How can a small helical protein grip a surface where greasy side chains lie among charges and exposed backbone? It has to cover the nonpolar parts while finding partners for the polar groups it takes out of water. The target here is a bacterial quercetin dioxygenase-like cupin family protein, and the binder is a 92-residue minibinder. All structures and binding outcomes below are computed predictions, not measurements.

Target sequence: MEAHNYDWQSVPREQVNETFVRQLITGGGVMLARLELKVGCVVPVHSHHNEQVSTVLSGRIKFFLGERELILGPGETLVIPPHVSHGAEVLEDFVGFDIFNPPREDWINGSDAYLRK

Starting binder, the first running best: MTPEELAEEFLEEMKAAEDFSDLVRIMFRYASRFADYALENGYVVDYDDLNDPFLVRFFDIQENAVEEYYATGSPQKGGELFAKQFLELFNQ

Backbone model:
Amino acid sequence: MEAHNYDWQSVPREQVNETFVRQLITGGGVMLARLELKVGCVVPVHSHHNEQVSTVLSGRIKFFLGERELILGPGETLVIPPHVSHGAEVLEDFVGFDIFNPPREDWINGSDAYLRK
Amino acid sequence: MTPEELAEEFLEEMKAAEDFSDLVRIMFRYASRFADYALENGYVVDYDDLNDPFLVRFFDIQENAVEEYYATGSPQKGGELFAKQFLELFNQ
């Protein structure tokens, strides 16, 4: 398997719902997702086996981690271990990255109904 | 707690909700508690299968409450729909 370079301008943009745009680069063991989320975007509480690293380039996003709430701004990063329940509310128009290990198969095959409403 | 008791407690908290963020905060906390009940009582094996039909309905219920807020401007109407749909889910 060879190294492969990507340009975000060439990665397809998917409008998942009115407030949620994503672009996906998937390797063998890791998925890198670039997210553009508008204020008012809500990601319902859920969990998955993938470890998730969320980092903020711009905007503000609130994560709900059970009874704990956490607001991230630019330059801040959250590691969500496998199986940890989380939800989110976007507080200011957000650009950032999610990294998943292993890759989110539901995002690859479009079976992520919980986001597409 | 039973689903009925959870719904009653949730609706009591929702009386003080003033805006969308209050709806989201309270709803997410109780969605987690309904999920715990479902696990403890054998409705699901674990929380991890986003394709589990029972858990998919949890996501739909949360999204429906958000849409109800956007349609009505009322966190209380969003909360009422949330509680109703969870009770329906556990009464099948």

## Trial 1: Asp48, Leu50 and Tyr70

In the binder's loop, Asp48 hydrogen-bonds to target Ser47 and His83, and Leu50 grazes target Asp106. Tyr70, in binder helix 3, brushes target Gly40. What follows from Asp48→Asn, Leu50→His and Tyr70→Thr?

Together they are predicted to weaken binding and are dropped. No reliable pose emerges. Losing the aspartate's charge may matter, but no swap can be singled out.

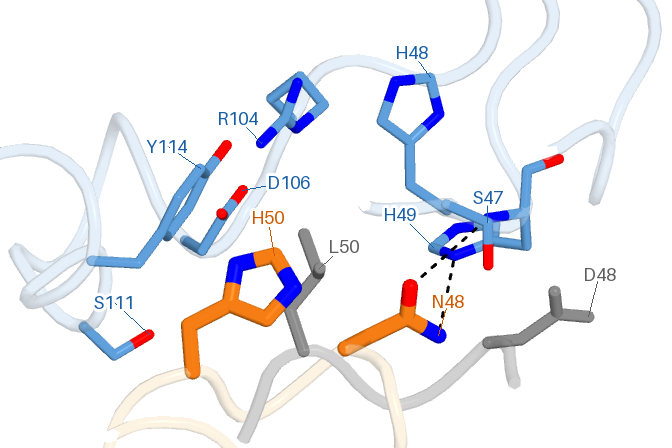
Leu50→His and Asp48→Asn near target Ser47, His48 and Asp106, with old side chains gray, new ones orange and target residues blue. Each close-up shows one of several predicted models, with close polar atoms joined by dashes; only those that persist from model to model count as bonds in the text.

## Trial 2: Phe20, Phe28 and Gln62

On binder helix 2, Phe20 rests against target Val42, and Phe28 covers target Val42, Pro44, Val45, Phe64, Gly87 and Ala88. Gln62, on helix 3, hydrogen-bonds to the target's Val45 backbone. How do Phe20→His, Phe28→Val and Gln62→Val fare?

They are predicted to destabilize the complex greatly and are discarded. The binder's placement becomes uncertain, plausibly because nonpolar coverage and a hydrogen bond go together.

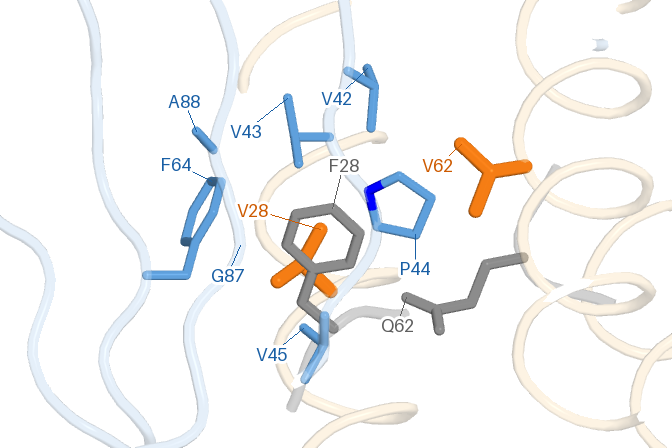
Phe28→Val and Gln62→Val beside target Pro44, Val45 and Phe64.

## Trial 3: Tyr47

The binder's loop residue Tyr47 hydrogen-bonds through its backbone to target Ser47. What does Tyr47→Ile do?

It is predicted to strengthen binding and joins the running best. Ile47 only skims target Ser47, while binder Asp48 now packs against that serine. The loop may sit more comfortably, though these contacts hardly explain the gain.

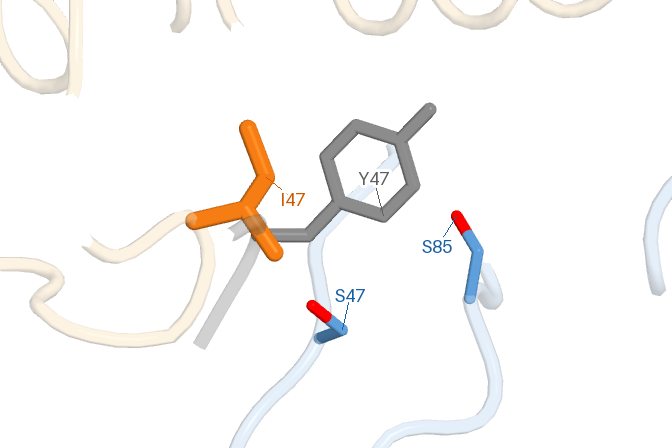
Tyr47→Ile beside target Ser47 and Ser85.

## Trial 4: Ile47

With binder Ile47 just touching target Ser47, how does the polar swap Ile47→Gln compare?

It is predicted to be harmless but no help, so isoleucine stays. Glutamine lightly touches target Ser47, His83 and Ser85, and binder Asp48 loses its new packing. Neither that packing nor a greasy side chain seems essential here.

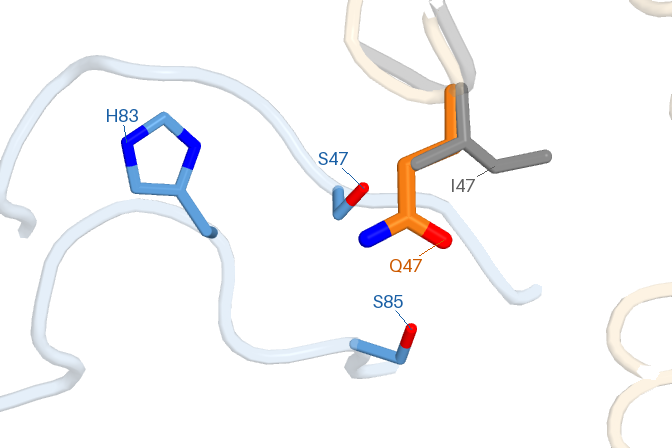
Ile47→Gln near target Ser47, His83 and Ser85.

## Trial 5: Arg29

Arg29, on binder helix 2, has no lasting contact with the target. Does removing its charge with Arg29→Asn matter?

Predicted binding is about the same, and arginine remains. Asparagine finds no steady partner either, which probably explains the indifference.

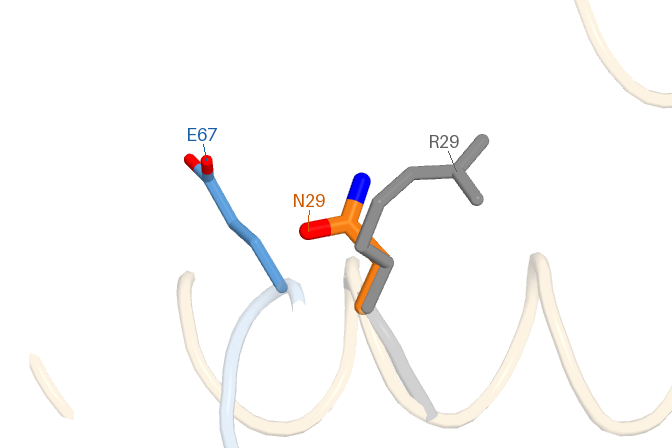
Arg29→Asn with target Glu67.

## Trial 6: Phe28, Phe59 and Val66

Binder Phe28 covers the patch around target Val45 and Phe64. On helix 3, Phe59 meets target Pro44, His46 and Tyr114, and Val66 meets target Val42. What comes of Phe28→Ile, Phe59→Asn and Val66→Glu?

The set is predicted to be very harmful and is left behind. No dependable pose results. Removing two rings and placing a charge beside a valine could each contribute.

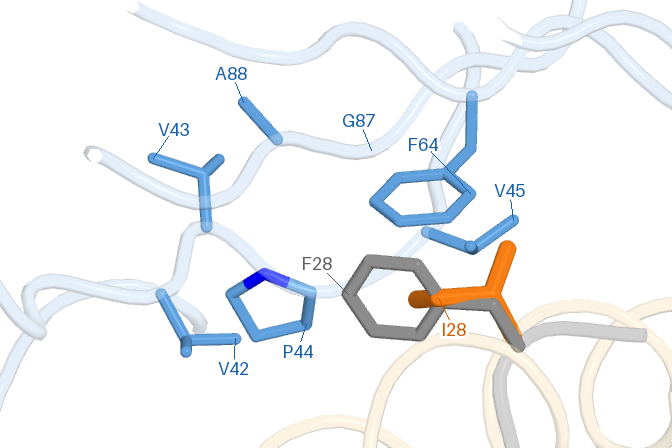
Phe28→Ile, overlaid on the earlier pose, with target Val42, Val45 and Phe64.

## Trial 7: Val56

Val56, on binder helix 3, leans on target Ala113. What does the bulk of Val56→Trp change?

The swap is predicted to be neutral, and valine is kept. Tryptophan meets the same alanine, so its extra surface apparently goes unused.

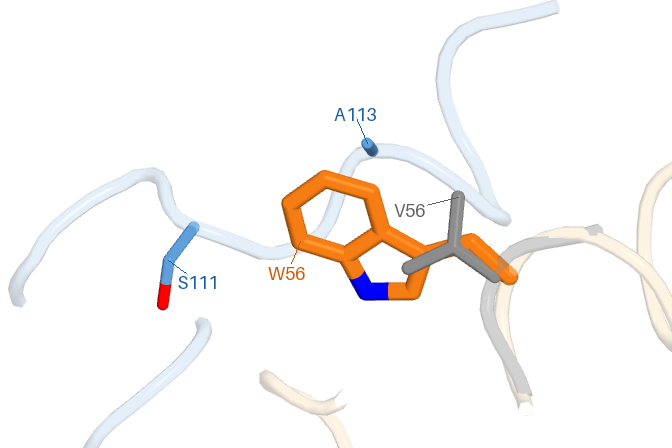
Val56→Trp near target Ser111 and Ala113.

## Trial 8: Arg29 again

Binder Arg29 still lacks a steady target partner. What about Arg29→Lys, which keeps the charge?

It is predicted to be harmless, and the running best is unchanged. Lysine also makes no lasting contact, suggesting a tolerant position, although binder Phe59 slips off target Pro44.

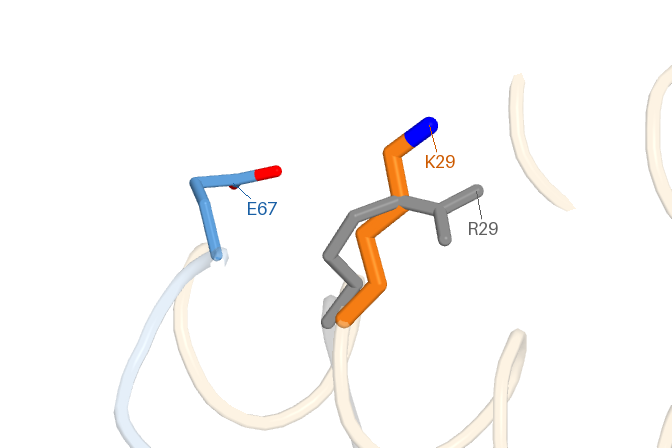
Arg29→Lys with target Glu67.

## Trial 9: Ser32

Ser32, on binder helix 2, only just reaches target Val45. What happens with Ser32→Phe?

It is predicted to stabilize the complex greatly and is carried forward. The ring lies against target Val45, Phe64, Leu65, Gly66, Ser85 and His86. Binder Ala31 and Gln62 also settle onto target Val45, and binder Ile47 gains a backbone hydrogen bond to target Ser47. One helical turn from binder Phe28, the new ring likely buries surface that serine leaves open.

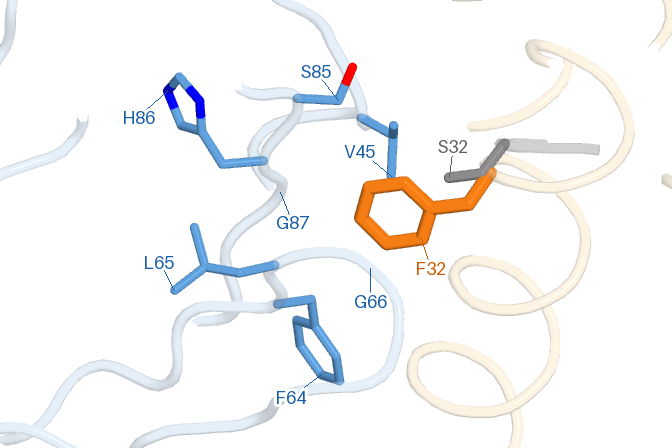
Ser32→Phe with target Val45, Phe64, Ser85 and His86.

## Trial 10: Ser21, Phe32 and Phe59

On binder helix 2, Ser21 hydrogen-bonds to target Glu89 and Phe32 covers the patch around target Phe64. Binder Phe59 touches target Pro44, His46 and Tyr114. Where do Ser21→Glu, Phe32→Ser and Phe59→Met lead?

They are predicted to weaken binding sharply and are not kept. Glu21 sits near the like charge of target Glu89, Ser32 merely brushes target Val45 and Ser85, and Met59 retains its predecessor's partners. Undoing the previous swap probably costs much, and repulsion may add to it.

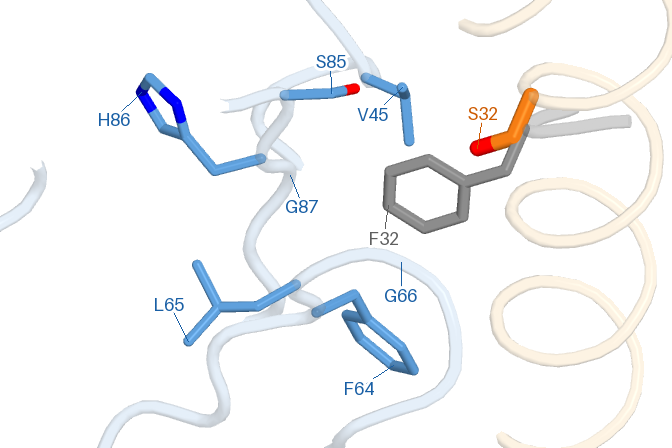
Phe32→Ser with target Val45, Phe64 and Ser85.

## Trial 11: Phe32, Asn51 and Val66

Binder Phe32 lies over target Val45 and Phe64, the loop's Asn51 hydrogen-bonds to the target's Ser111 backbone, and binder Val66 contacts target Val42. What is the effect of Phe32→Ala, Asn51→Gly and Val66→Tyr?

The trio is predicted to be very harmful and is set aside. The binder cannot be placed with confidence. Losing the ring is a likely cause, though a looser loop or crowding by tyrosine may contribute.

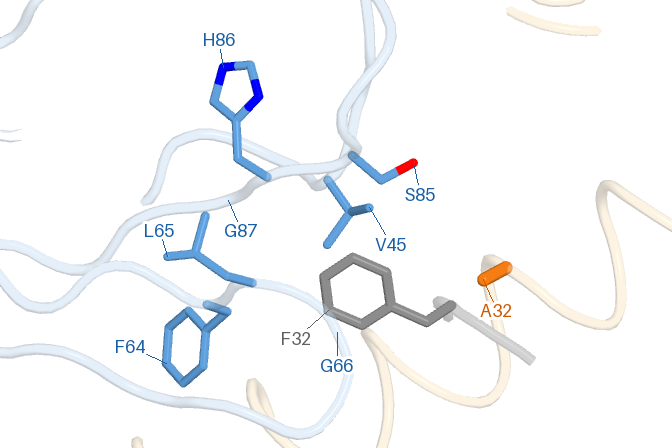
Phe32→Ala with target Val45, Phe64 and His86.

## Trial 12: Glu67

Glu67, on binder helix 3, makes only glancing contact with target Lys117. How does Glu67→Gly turn out?

It is predicted to destabilize the complex severely, so glutamate stays. There is no trustworthy pose, and so faint a contact does not explain the loss. Glycine may loosen the helix, and attraction to the lysine may also count.

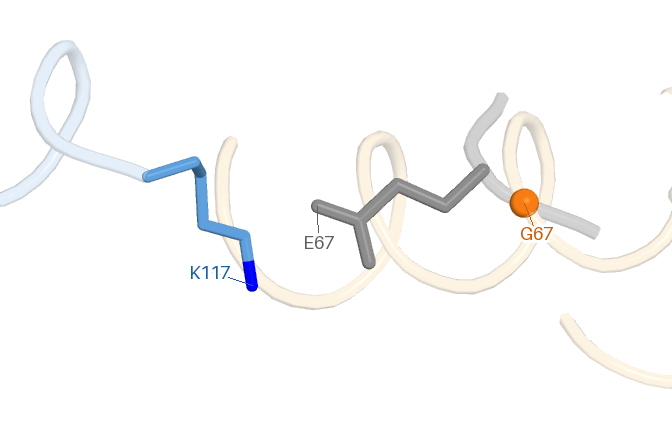
Glu67→Gly, overlaid on the earlier pose, with target Lys117.

## Trial 13: Tyr70

Binder Tyr70 now hydrogen-bonds to the backbone of target Gly40. What does Tyr70→Arg bring?

Predicted binding holds about level, and the swap is not adopted. Arginine bonds to the same backbone, so either side chain seems to serve.

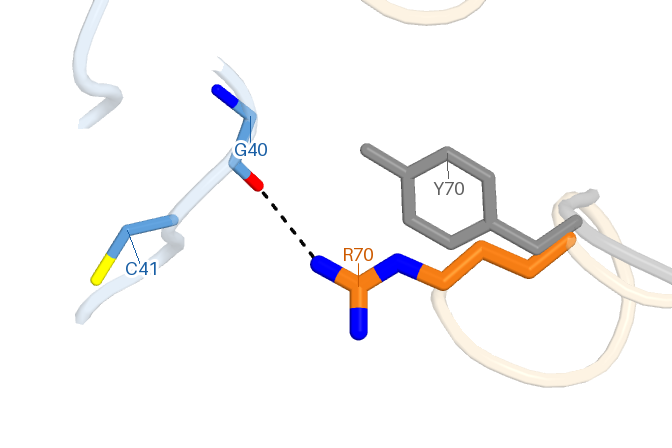
Tyr70→Arg beside target Gly40 and Cys41.

## Trial 14: Glu63, Tyr70 and Phe86

Glu63, on binder helix 3, lies against target Pro44 and Lys117. Binder Tyr70 bonds to target Gly40, and Phe86, on helix 4, has no steady target contact. How do Glu63→Met, Tyr70→Arg and Phe86→Met do together?

They are predicted to be helpful, and all three enter the running best. Met63 adds target Val42 to its partners, Arg70 keeps the backbone bond, and Met86 stays off the interface. Methionine plausibly suits the nonpolar surface better than glutamate, but only the arginine swap has been tested alone, so credit remains uncertain.

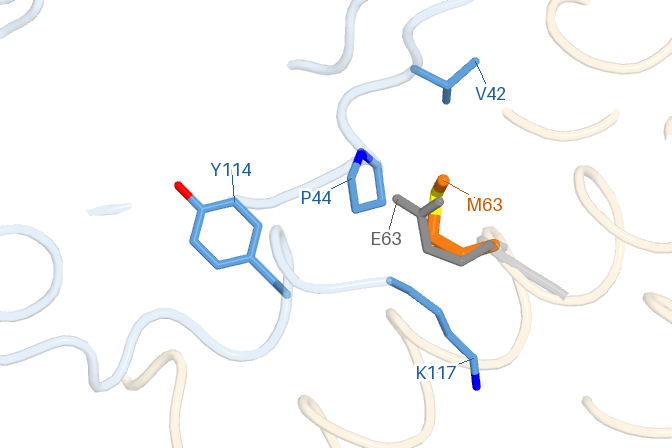
Glu63→Met near target Val42, Pro44 and Lys117.

## Trial 15: Gln62

Binder Gln62 nestles against target Pro44 and Val45 and hydrogen-bonds to the latter's backbone. What results from Gln62→Phe?

This swap is predicted to weaken binding greatly, and glutamine is retained. No convincing pose remains. A ring cannot replace the amide's hydrogen bond and may be too bulky for the space.

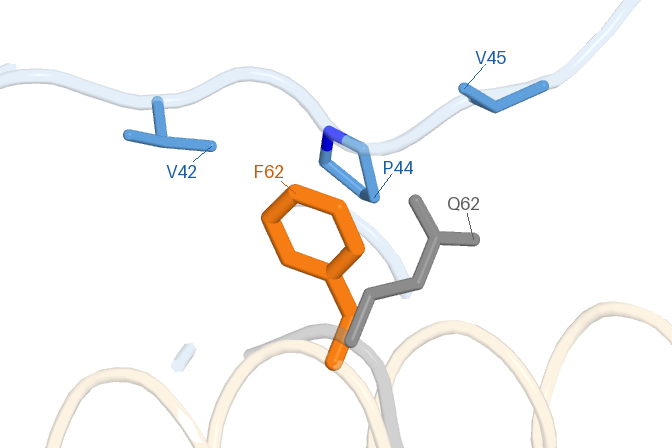
Gln62→Phe, overlaid on the earlier pose, with target Val42, Pro44 and Val45.

## Trial 16: Val24, Arg25 and Val66

On binder helix 2, Val24 touches target Phe64 and Glu89, and Arg25 touches target Phe64 and Glu69. Binder Val66 meets target Val42. What do Val24→Phe, Arg25→Ile and Val66→Phe do?

They are predicted to destabilize the complex strongly and are rejected. Ile25 and Phe66 keep the old partners, but Phe24 reaches target Pro44, Val45 and Gly87, territory of binder Phe28. That ring shifts off target Val42, and binder Ser21 trades target Glu89 for Lys62. Crowding may be displacing the helix.

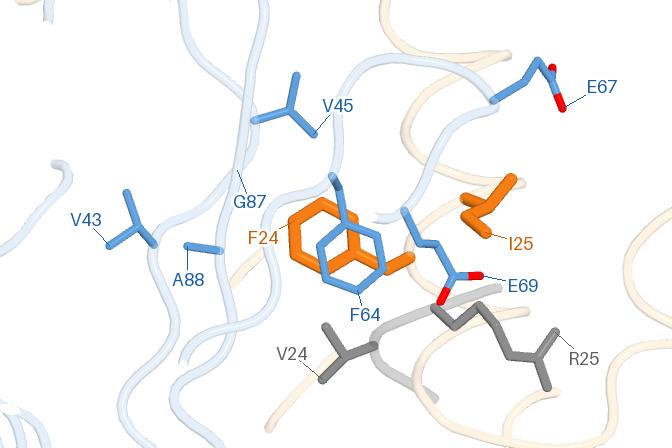
Val24→Phe and Arg25→Ile near target Val45, Phe64 and Glu69.

## Trial 17: Phe20, Asp52 and Phe59

Binder Phe20 contacts target Gly40, Val42 and Glu89, the loop's Asp52 has no steady target partner, and binder Phe59 rests on target His46 and Tyr114. What follows from Phe20→Leu, Asp52→Arg and Phe59→Gly?

The combination is predicted to be harmful, and the running best stands. Leu20 keeps only target Gly40, Arg52 finds no partner, and Gly59 scarcely reaches target Pro44 and Tyr114. Lost aromatic packing is a plausible cause, though no swap is isolated.

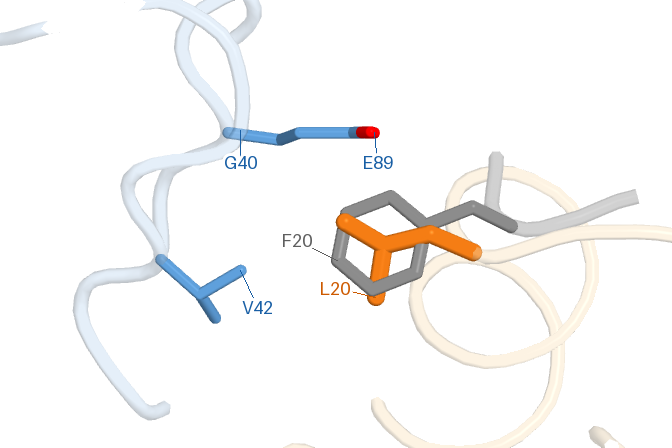
Phe20→Leu beside target Gly40, Val42 and Glu89.

## What the target wants

The best design overall carries Ser32→Phe, Tyr47→Ile, Glu63→Met, Tyr70→Arg and Phe86→Met. It has a confidently modelled interface and is predicted to bind far more strongly than the start.

Final sequence: MTPEELAEEFLEEMKAAEDFSDLVRIMFRYAFRFADYALENGYVVDIDDLNDPFLVRFFDIQMNAVEEYRATGSPQKGGELFAKQMLELFNQ

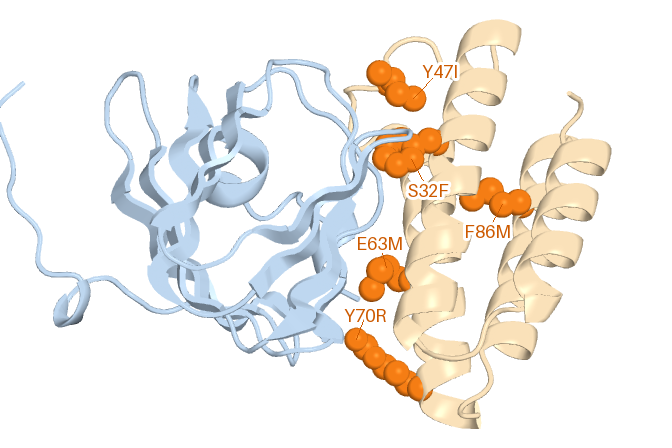
The final complex, with the target pale blue, the binder pale orange and side chains that differ from the start as orange spheres.

The predictions favor aromatic rings at binder positions 28 and 32, spread over the patch around target Val45 and Phe64. Binder Phe20, Met63 and Val66 extend the nonpolar cover to target Val42, while binder Phe59 meets target His46 and Tyr114. Apart from position 32, support for these choices comes from contacts and combined swaps.

They also favor polar partners for polar groups: binder Gln62 for the target's Val45 backbone and, less certainly, binder Asp48 for target Ser47 and His83 and binder Ser21 for target Glu89. Binder position 47 does better with isoleucine or glutamine than with tyrosine, and positions 29, 56 and 70 tolerate the swaps tried.

They disfavor a ring at binder position 62 and glycine at 67. The combined swaps also caution against shrinking the interface aromatics, crowding them with more bulk, or placing a negative charge beside target Glu89.